# Designing a nanobody against an IclR-type helix-turn-helix protein

How does a nanobody grip a helical surface where oily side chains lie among charged ones? Covering the hydrophobic patches releases water, but any polar group buried along with them needs a new partner. That is the problem posed by our target, an HTH iclR-type domain-containing protein from Bacillota.

Target sequence, possibly one domain of the protein: MKLTPAKLRYLLTIAALEKTGDGIRCIDIAVQLGVSRASACRMLSAFAGEGILSQEPDRTVRLTEAGRRMAQGYEDRFGQLYPFFHETLELSPYDARECAMALCASLSQGSMTALCESLDMKAGLPGC

Starting nanobody: EVQLVESGGGLVQAGGSLRLSCVASGITLSGRILAWYRQPPGNERDWVATIAGDSTNYADSVKGRFTVSRDNAKNTLYLQMNSLEPEDTATYYCWDILLDIWGQGTLVTVSS

Residues are numbered sequentially along each chain, without an antibody numbering scheme. Every structure and outcome here comes from computational prediction of the interface, and none is measured.

At the start, the binder's CDR3 lies against the target's Leu12, Phe78, Tyr82, Pro93, Tyr94 and Arg97. CDR1 touches Ala16, Phe78 and Tyr82, while CDR2 and the framework reach His86 and Glu87. Each mutant is built from the current lead, the best design so far, and replaces it only by improving on it.

## CDR3 and the edge of CDR2

Does D100S improve binding to the target? No, the prediction is a regression. The binder's Asp100 rests against the target's Arg97, and with serine the complex cannot be placed reliably. An acid beside that arginine may offer an attraction that a neutral hydroxyl cannot.

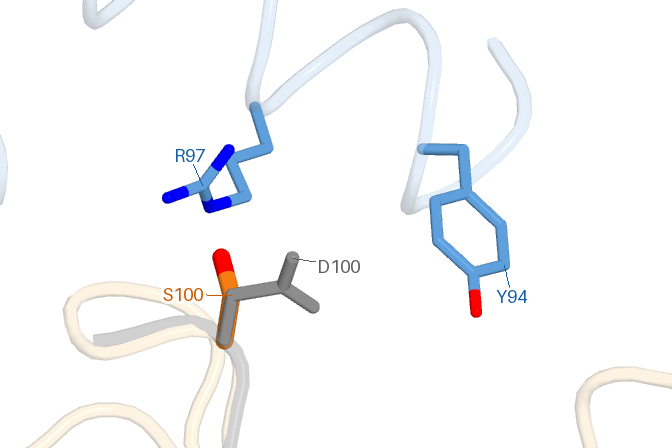
D100S, laid onto the earlier design's pose near the target's Tyr94 and Arg97, with the old side chain gray, the new one orange and target residues blue. Here and below, any dashes link polar atoms that lie close in one sampled model; the discussion ignores those that don't recur across predictions.

Is binding preserved in N57D/L98D? No, it is predicted to fall, and the docking becomes uncertain. The binder's Asn57 lies against the target's Glu87, and its Leu98 against Leu12 and Phe78. One new carboxylate would therefore face another acid, and the other a greasy surface. Either could be responsible.

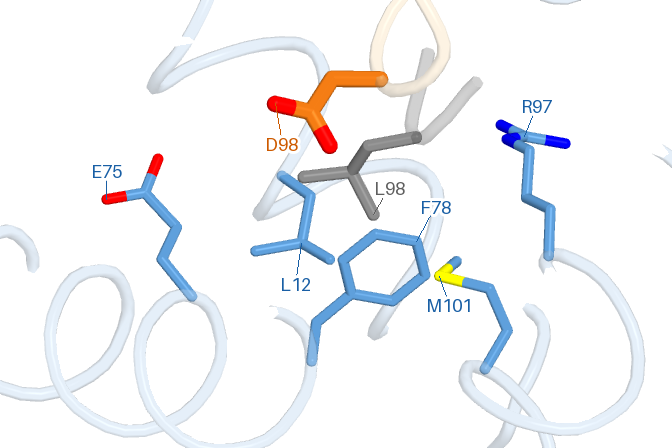
L98D with the target's Leu12, Glu75, Phe78, Arg97 and Met101.

## CDR1, CDR2 and the helices opposite

Can we call I33T/G53S beneficial? Yes, the predicted gain is large, and this mutant becomes the current lead. In CDR1, Ile33 leaned on the target's Phe78 and Tyr82. Thr33 keeps Phe78, meets Gly79, and hydrogen-bonds to Glu75 through both side chain and backbone. In CDR2, Gly53 had no lasting partner, whereas Ser53 bonds to the target's Asp76.

Nearby, the binder's Arg32 gains a salt bridge to Glu75, and both it and Thr28 engage Ala16. Small hydroxyl donors seem to suit this acidic stretch, though we cannot divide the credit between the edits.

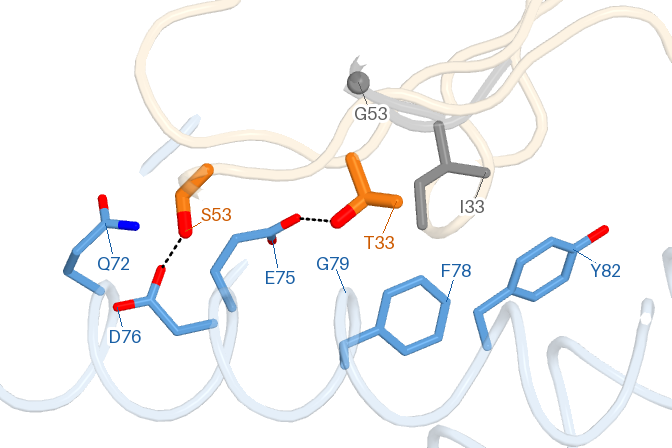
I33T/G53S with the target's Gln72, Glu75, Asp76, Phe78, Gly79 and Tyr82.

True or false: T28I boosts affinity. False; predicted affinity stays about level, so we keep threonine. Isoleucine gives up the packing that the binder's Thr28 has with the target's Ala16 and Lys19, but retains the backbone-to-backbone hydrogen bond with Ala16. Perhaps the main chain does most of the work here.

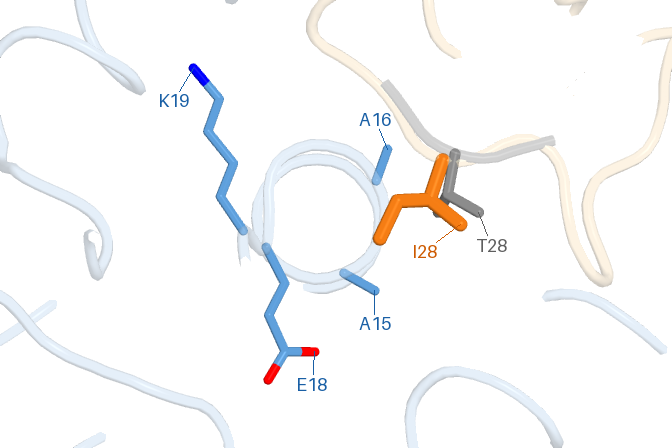
T28I with the target's Ala15, Ala16, Glu18 and Lys19.

## Around the target's Phe78

How does L98W fare against the current lead? Far better in the prediction, and we carry it forward. The binder's Leu98 covered the target's Leu12 and Phe78. Tryptophan keeps both, along with the backbone hydrogen bond to Arg97, and extends to Leu8, Arg9 and Met101. Its broad indole ring probably fills a largely hydrophobic patch that leucine only partly occupied.

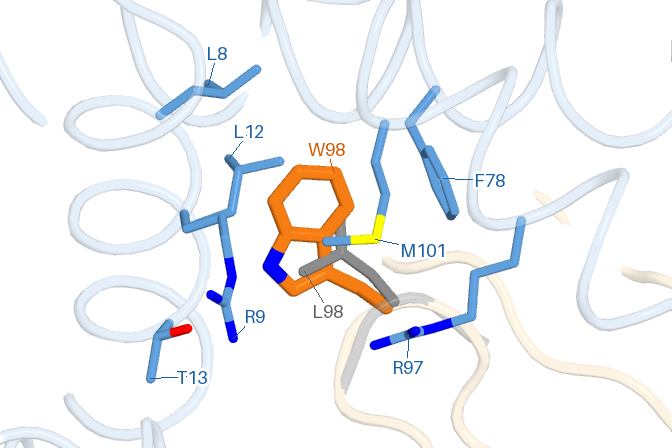
L98W with the target's Leu8, Arg9, Leu12, Thr13, Phe78, Arg97 and Met101.

Is R32F an improvement? No, it is a large predicted regression. The binder's Arg32 lies along the target's Ala16 and Glu75, and with phenylalanine no dependable pose emerges. A rigid, uncharged ring presumably makes a poor neighbour for that glutamate.

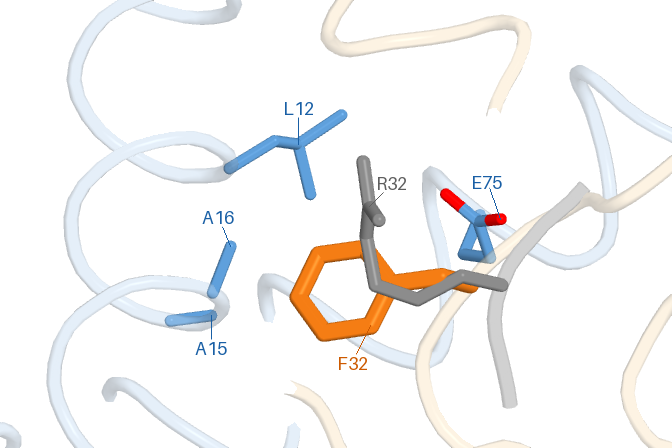
R32F with the target's Leu12, Ala15, Ala16 and Glu75.

Does binding survive W95F/I97R intact? No, it is predicted to drop sharply, leaving the binder's placement unresolved. In CDR3, Trp95 covers the target's Pro93, Tyr94 and Arg97, while Ile97 nestles against Phe78, Tyr82 and the same arginine. Shrinking the ring could cost packing, and a positive charge beside the target's Arg97 could repel it. This mutant cannot separate the two.

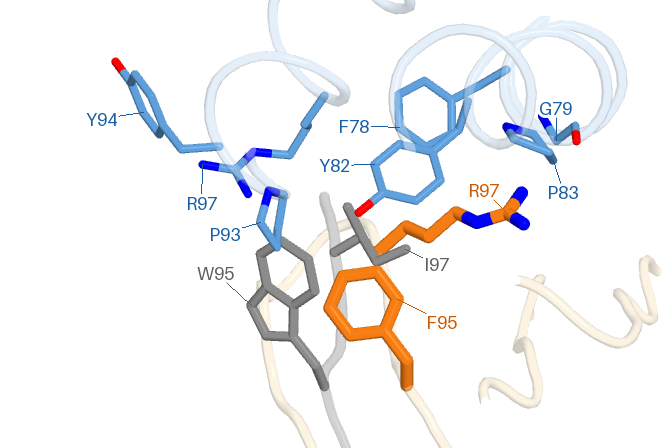
W95F/I97R with the target's Phe78, Gly79, Tyr82, Pro83, Pro93, Tyr94 and Arg97.

Can W98F be regarded as helpful? No, it is strongly detrimental in the model. Phenylalanine keeps most of tryptophan's partners but no longer reaches the target's Leu8. Elsewhere, the binder's Thr28 stops packing on Ala16, Trp95 leaves Tyr94, and Ile97 loses its backbone bond to the target's Arg97. Aromatic character alone seems insufficient; the larger ring may seat the whole loop.

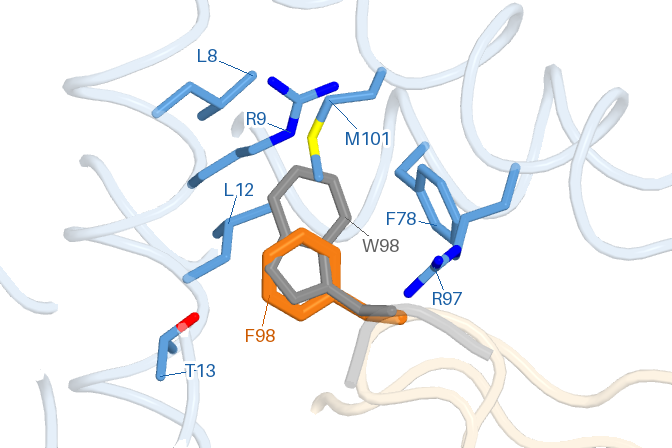
W98F with the target's Leu8, Arg9, Leu12, Thr13, Phe78, Arg97 and Met101.

True or false: A52S/S53G raises affinity. False; predicted affinity falls steeply. In CDR2, Ala52 sits snugly on the target's Gly79, which serine only grazes, and glycine at 53 forfeits the hydrogen bond to Asp76. The binder's Leu99 gains Ala16, but Thr28 stops packing there, Trp95 slips from Tyr94, and Asp100 loses its hydrogen bond to that tyrosine. The result fits a useful role for Ser53 without isolating it.

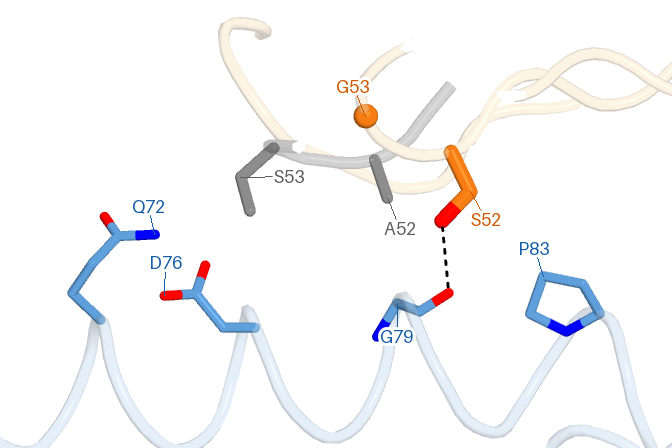
A52S/S53G with the target's Gln72, Asp76, Gly79 and Pro83.

## Along CDR3

How does L99T/I101E compare with the current lead? It is predicted to fare far worse, with no trustworthy binding geometry. The binder's Leu99 rests on the target's Thr13 and Gln32, and Ile101 just brushes Gln32. Both edits make the loop more polar, which may weaken its packing or disturb its shape.

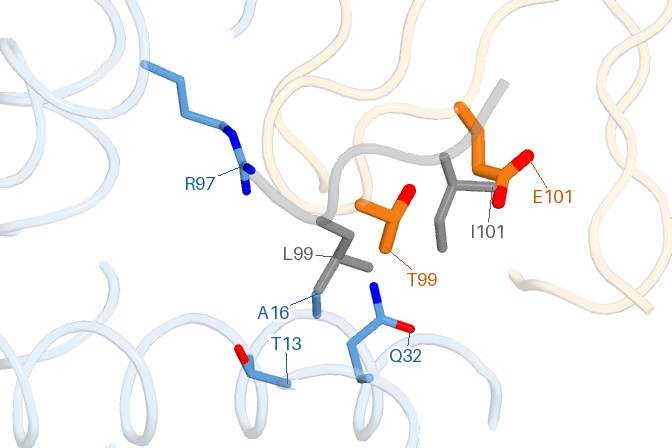
L99T/I101E with the target's Thr13, Ala16, Gln32 and Arg97.

Does I97V represent an improvement? No, the model shows a regression. Valine keeps isoleucine's contacts with the target's Phe78, Tyr82 and Arg97, so the local picture does not explain it. The losses appear in CDR1, where Gly31 lets go of the target's Gln72, and Thr33 loses its side-chain bond to Glu75 and its contact with Gly79. One missing methylene may subtly shift how the binder sits.

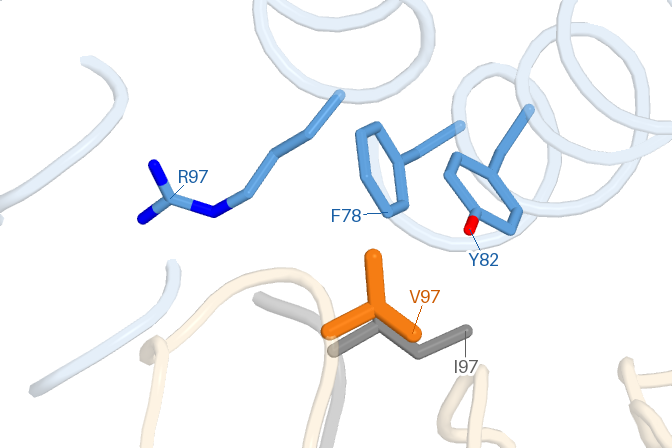
I97V with the target's Phe78, Tyr82 and Arg97.

Is binding preserved in W98Q? No, it is greatly reduced in the prediction, and the complex has no well-defined arrangement. Glutamine offers a small polar amide where the binder's indole spans the target's Leu8, Leu12, Phe78 and Met101. That is probably a mismatch in both size and chemistry.

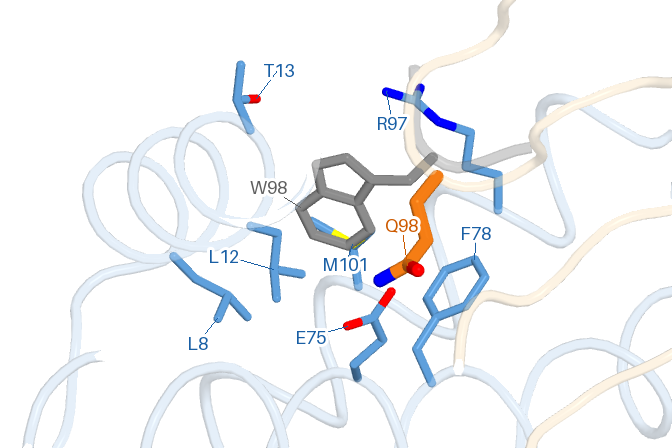
W98Q with the target's Leu8, Leu12, Thr13, Glu75, Phe78, Arg97 and Met101.

Is T50W/W98K beneficial? No, it is predicted to be very detrimental, and the binder finds no convincing position. Thr50 in CDR2 only skims the target's Tyr82, but there may be no room for tryptophan. Lysine at 98 would bring positive charge to a hydrophobic patch flanked by the target's Arg9 and Arg97. The loss of Trp98 could suffice, so we learn little about position 50.

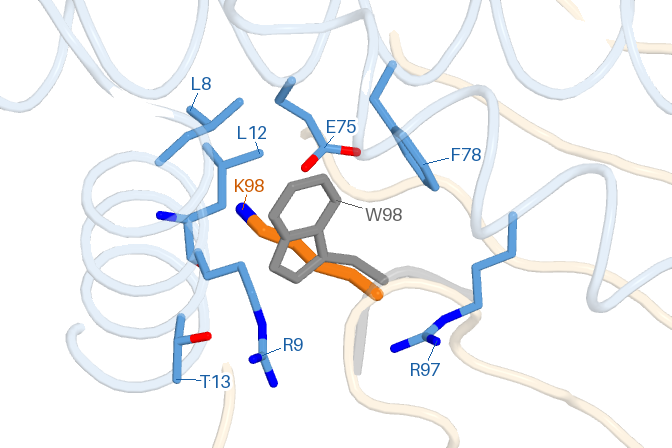
W98K, laid onto the earlier design's pose, with the target's Leu8, Arg9, Leu12, Thr13, Glu75, Phe78 and Arg97.

True or false: T28S/W98L increases affinity. False; computed affinity goes down a long way. The binder's Ser28 retains the backbone bond to the target's Ala16 but packs only on Lys19, while Leu98 falls short of Leu8 and Arg9. The binder's Ser30 gains a backbone bond to Lys19, yet Tyr37 loses its bond to Tyr82 and Trp95 leaves Arg97. Given what L98W achieves alone, reversing it is the likelier cause.

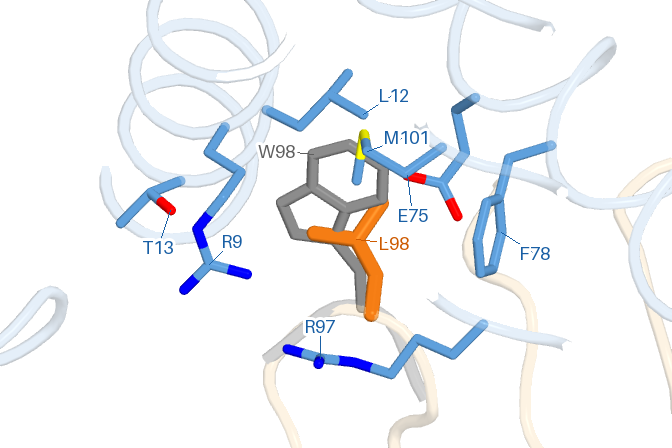
W98L with the target's Arg9, Leu12, Thr13, Glu75, Phe78, Arg97 and Met101.

## The start of CDR1 and the rim of the site

How does G26F fare? About equally by prediction, so glycine stays. Either residue at this CDR1 position makes only glancing contact with the target's Ala16, Leu17 and Thr20. The added ring apparently finds little to cover.

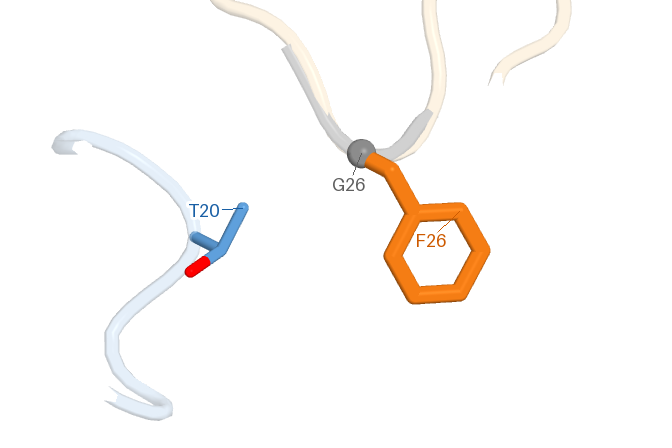
G26F with the target's Thr20.

Does G26M/L99W improve binding? No, a large regression is predicted. The binder's Met26 remains as peripheral as glycine, while Trp99 keeps leucine's contacts with the target's Thr13 and Gln32 and adds Ala16. However, the binder's Arg32 loses Ala16, and Thr33 loses its hydrogen bonds to Glu75. Since position 26 tolerates phenylalanine, we may suspect that Trp99 crowds CDR1, although it is never tested alone.

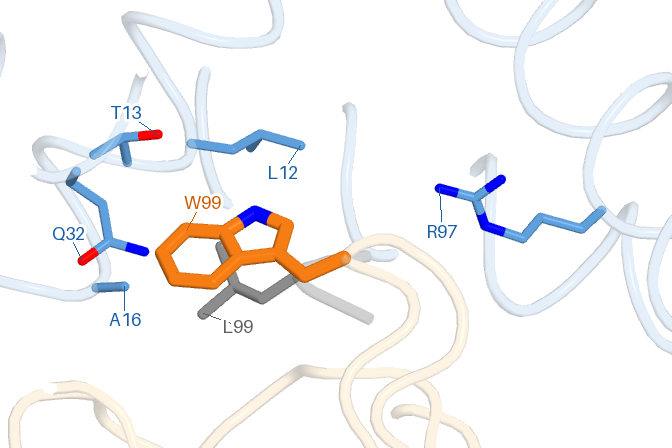
L99W with the target's Leu12, Thr13, Ala16, Gln32 and Arg97.

## What this target wants

The best design overall carries I33T/G53S/L98W. It is predicted to bind far better than the starting nanobody, with a confidently modelled interface.

Final sequence: EVQLVESGGGLVQAGGSLRLSCVASGITLSGRTLAWYRQPPGNERDWVATIASDSTNYADSVKGRFTVSRDNAKNTLYLQMNSLEPEDTATYYCWDIWLDIWGQGTLVTVSS

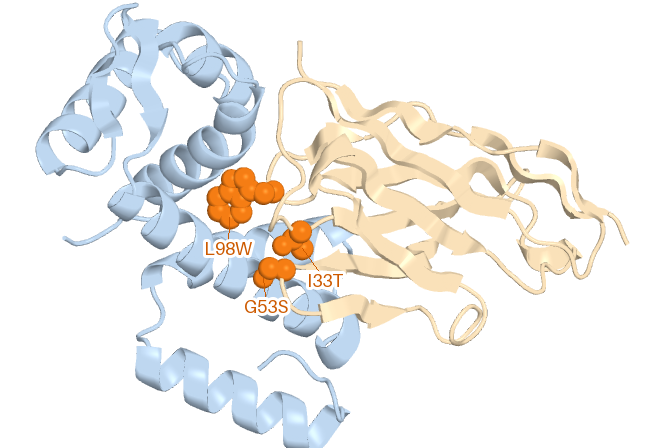
The whole final complex, with the target pale blue, the binder pale orange and the side chains that differ from the start as orange spheres.

The predictions favor a hydrophobic CDR3 with closely matched side chains. Position 98 prefers tryptophan, spanning the target's Leu8, Arg9, Leu12, Phe78 and Met101, and position 97 prefers isoleucine against Phe78 and Tyr82. The binder's Trp95, Leu99 and Asp100 support them, with the framework's Tyr37 and Trp47 reaching the target's His86.

Opposite the target's Glu75 and Asp76, they favor hydrogen-bond donors: arginine at binder position 32, and small hydroxyl side chains at 33 and 53, which improve the design as a pair. Positions 26 and 28 look more forgiving.

The predictions argue against smaller, polar or charged residues at 98, valine at 97, phenylalanine at 32 and serine at 100. More tentatively, they discourage positive charge beside the target's Arg97 and extra bulk at 99, where a new contact comes with lost hydrogen bonds elsewhere.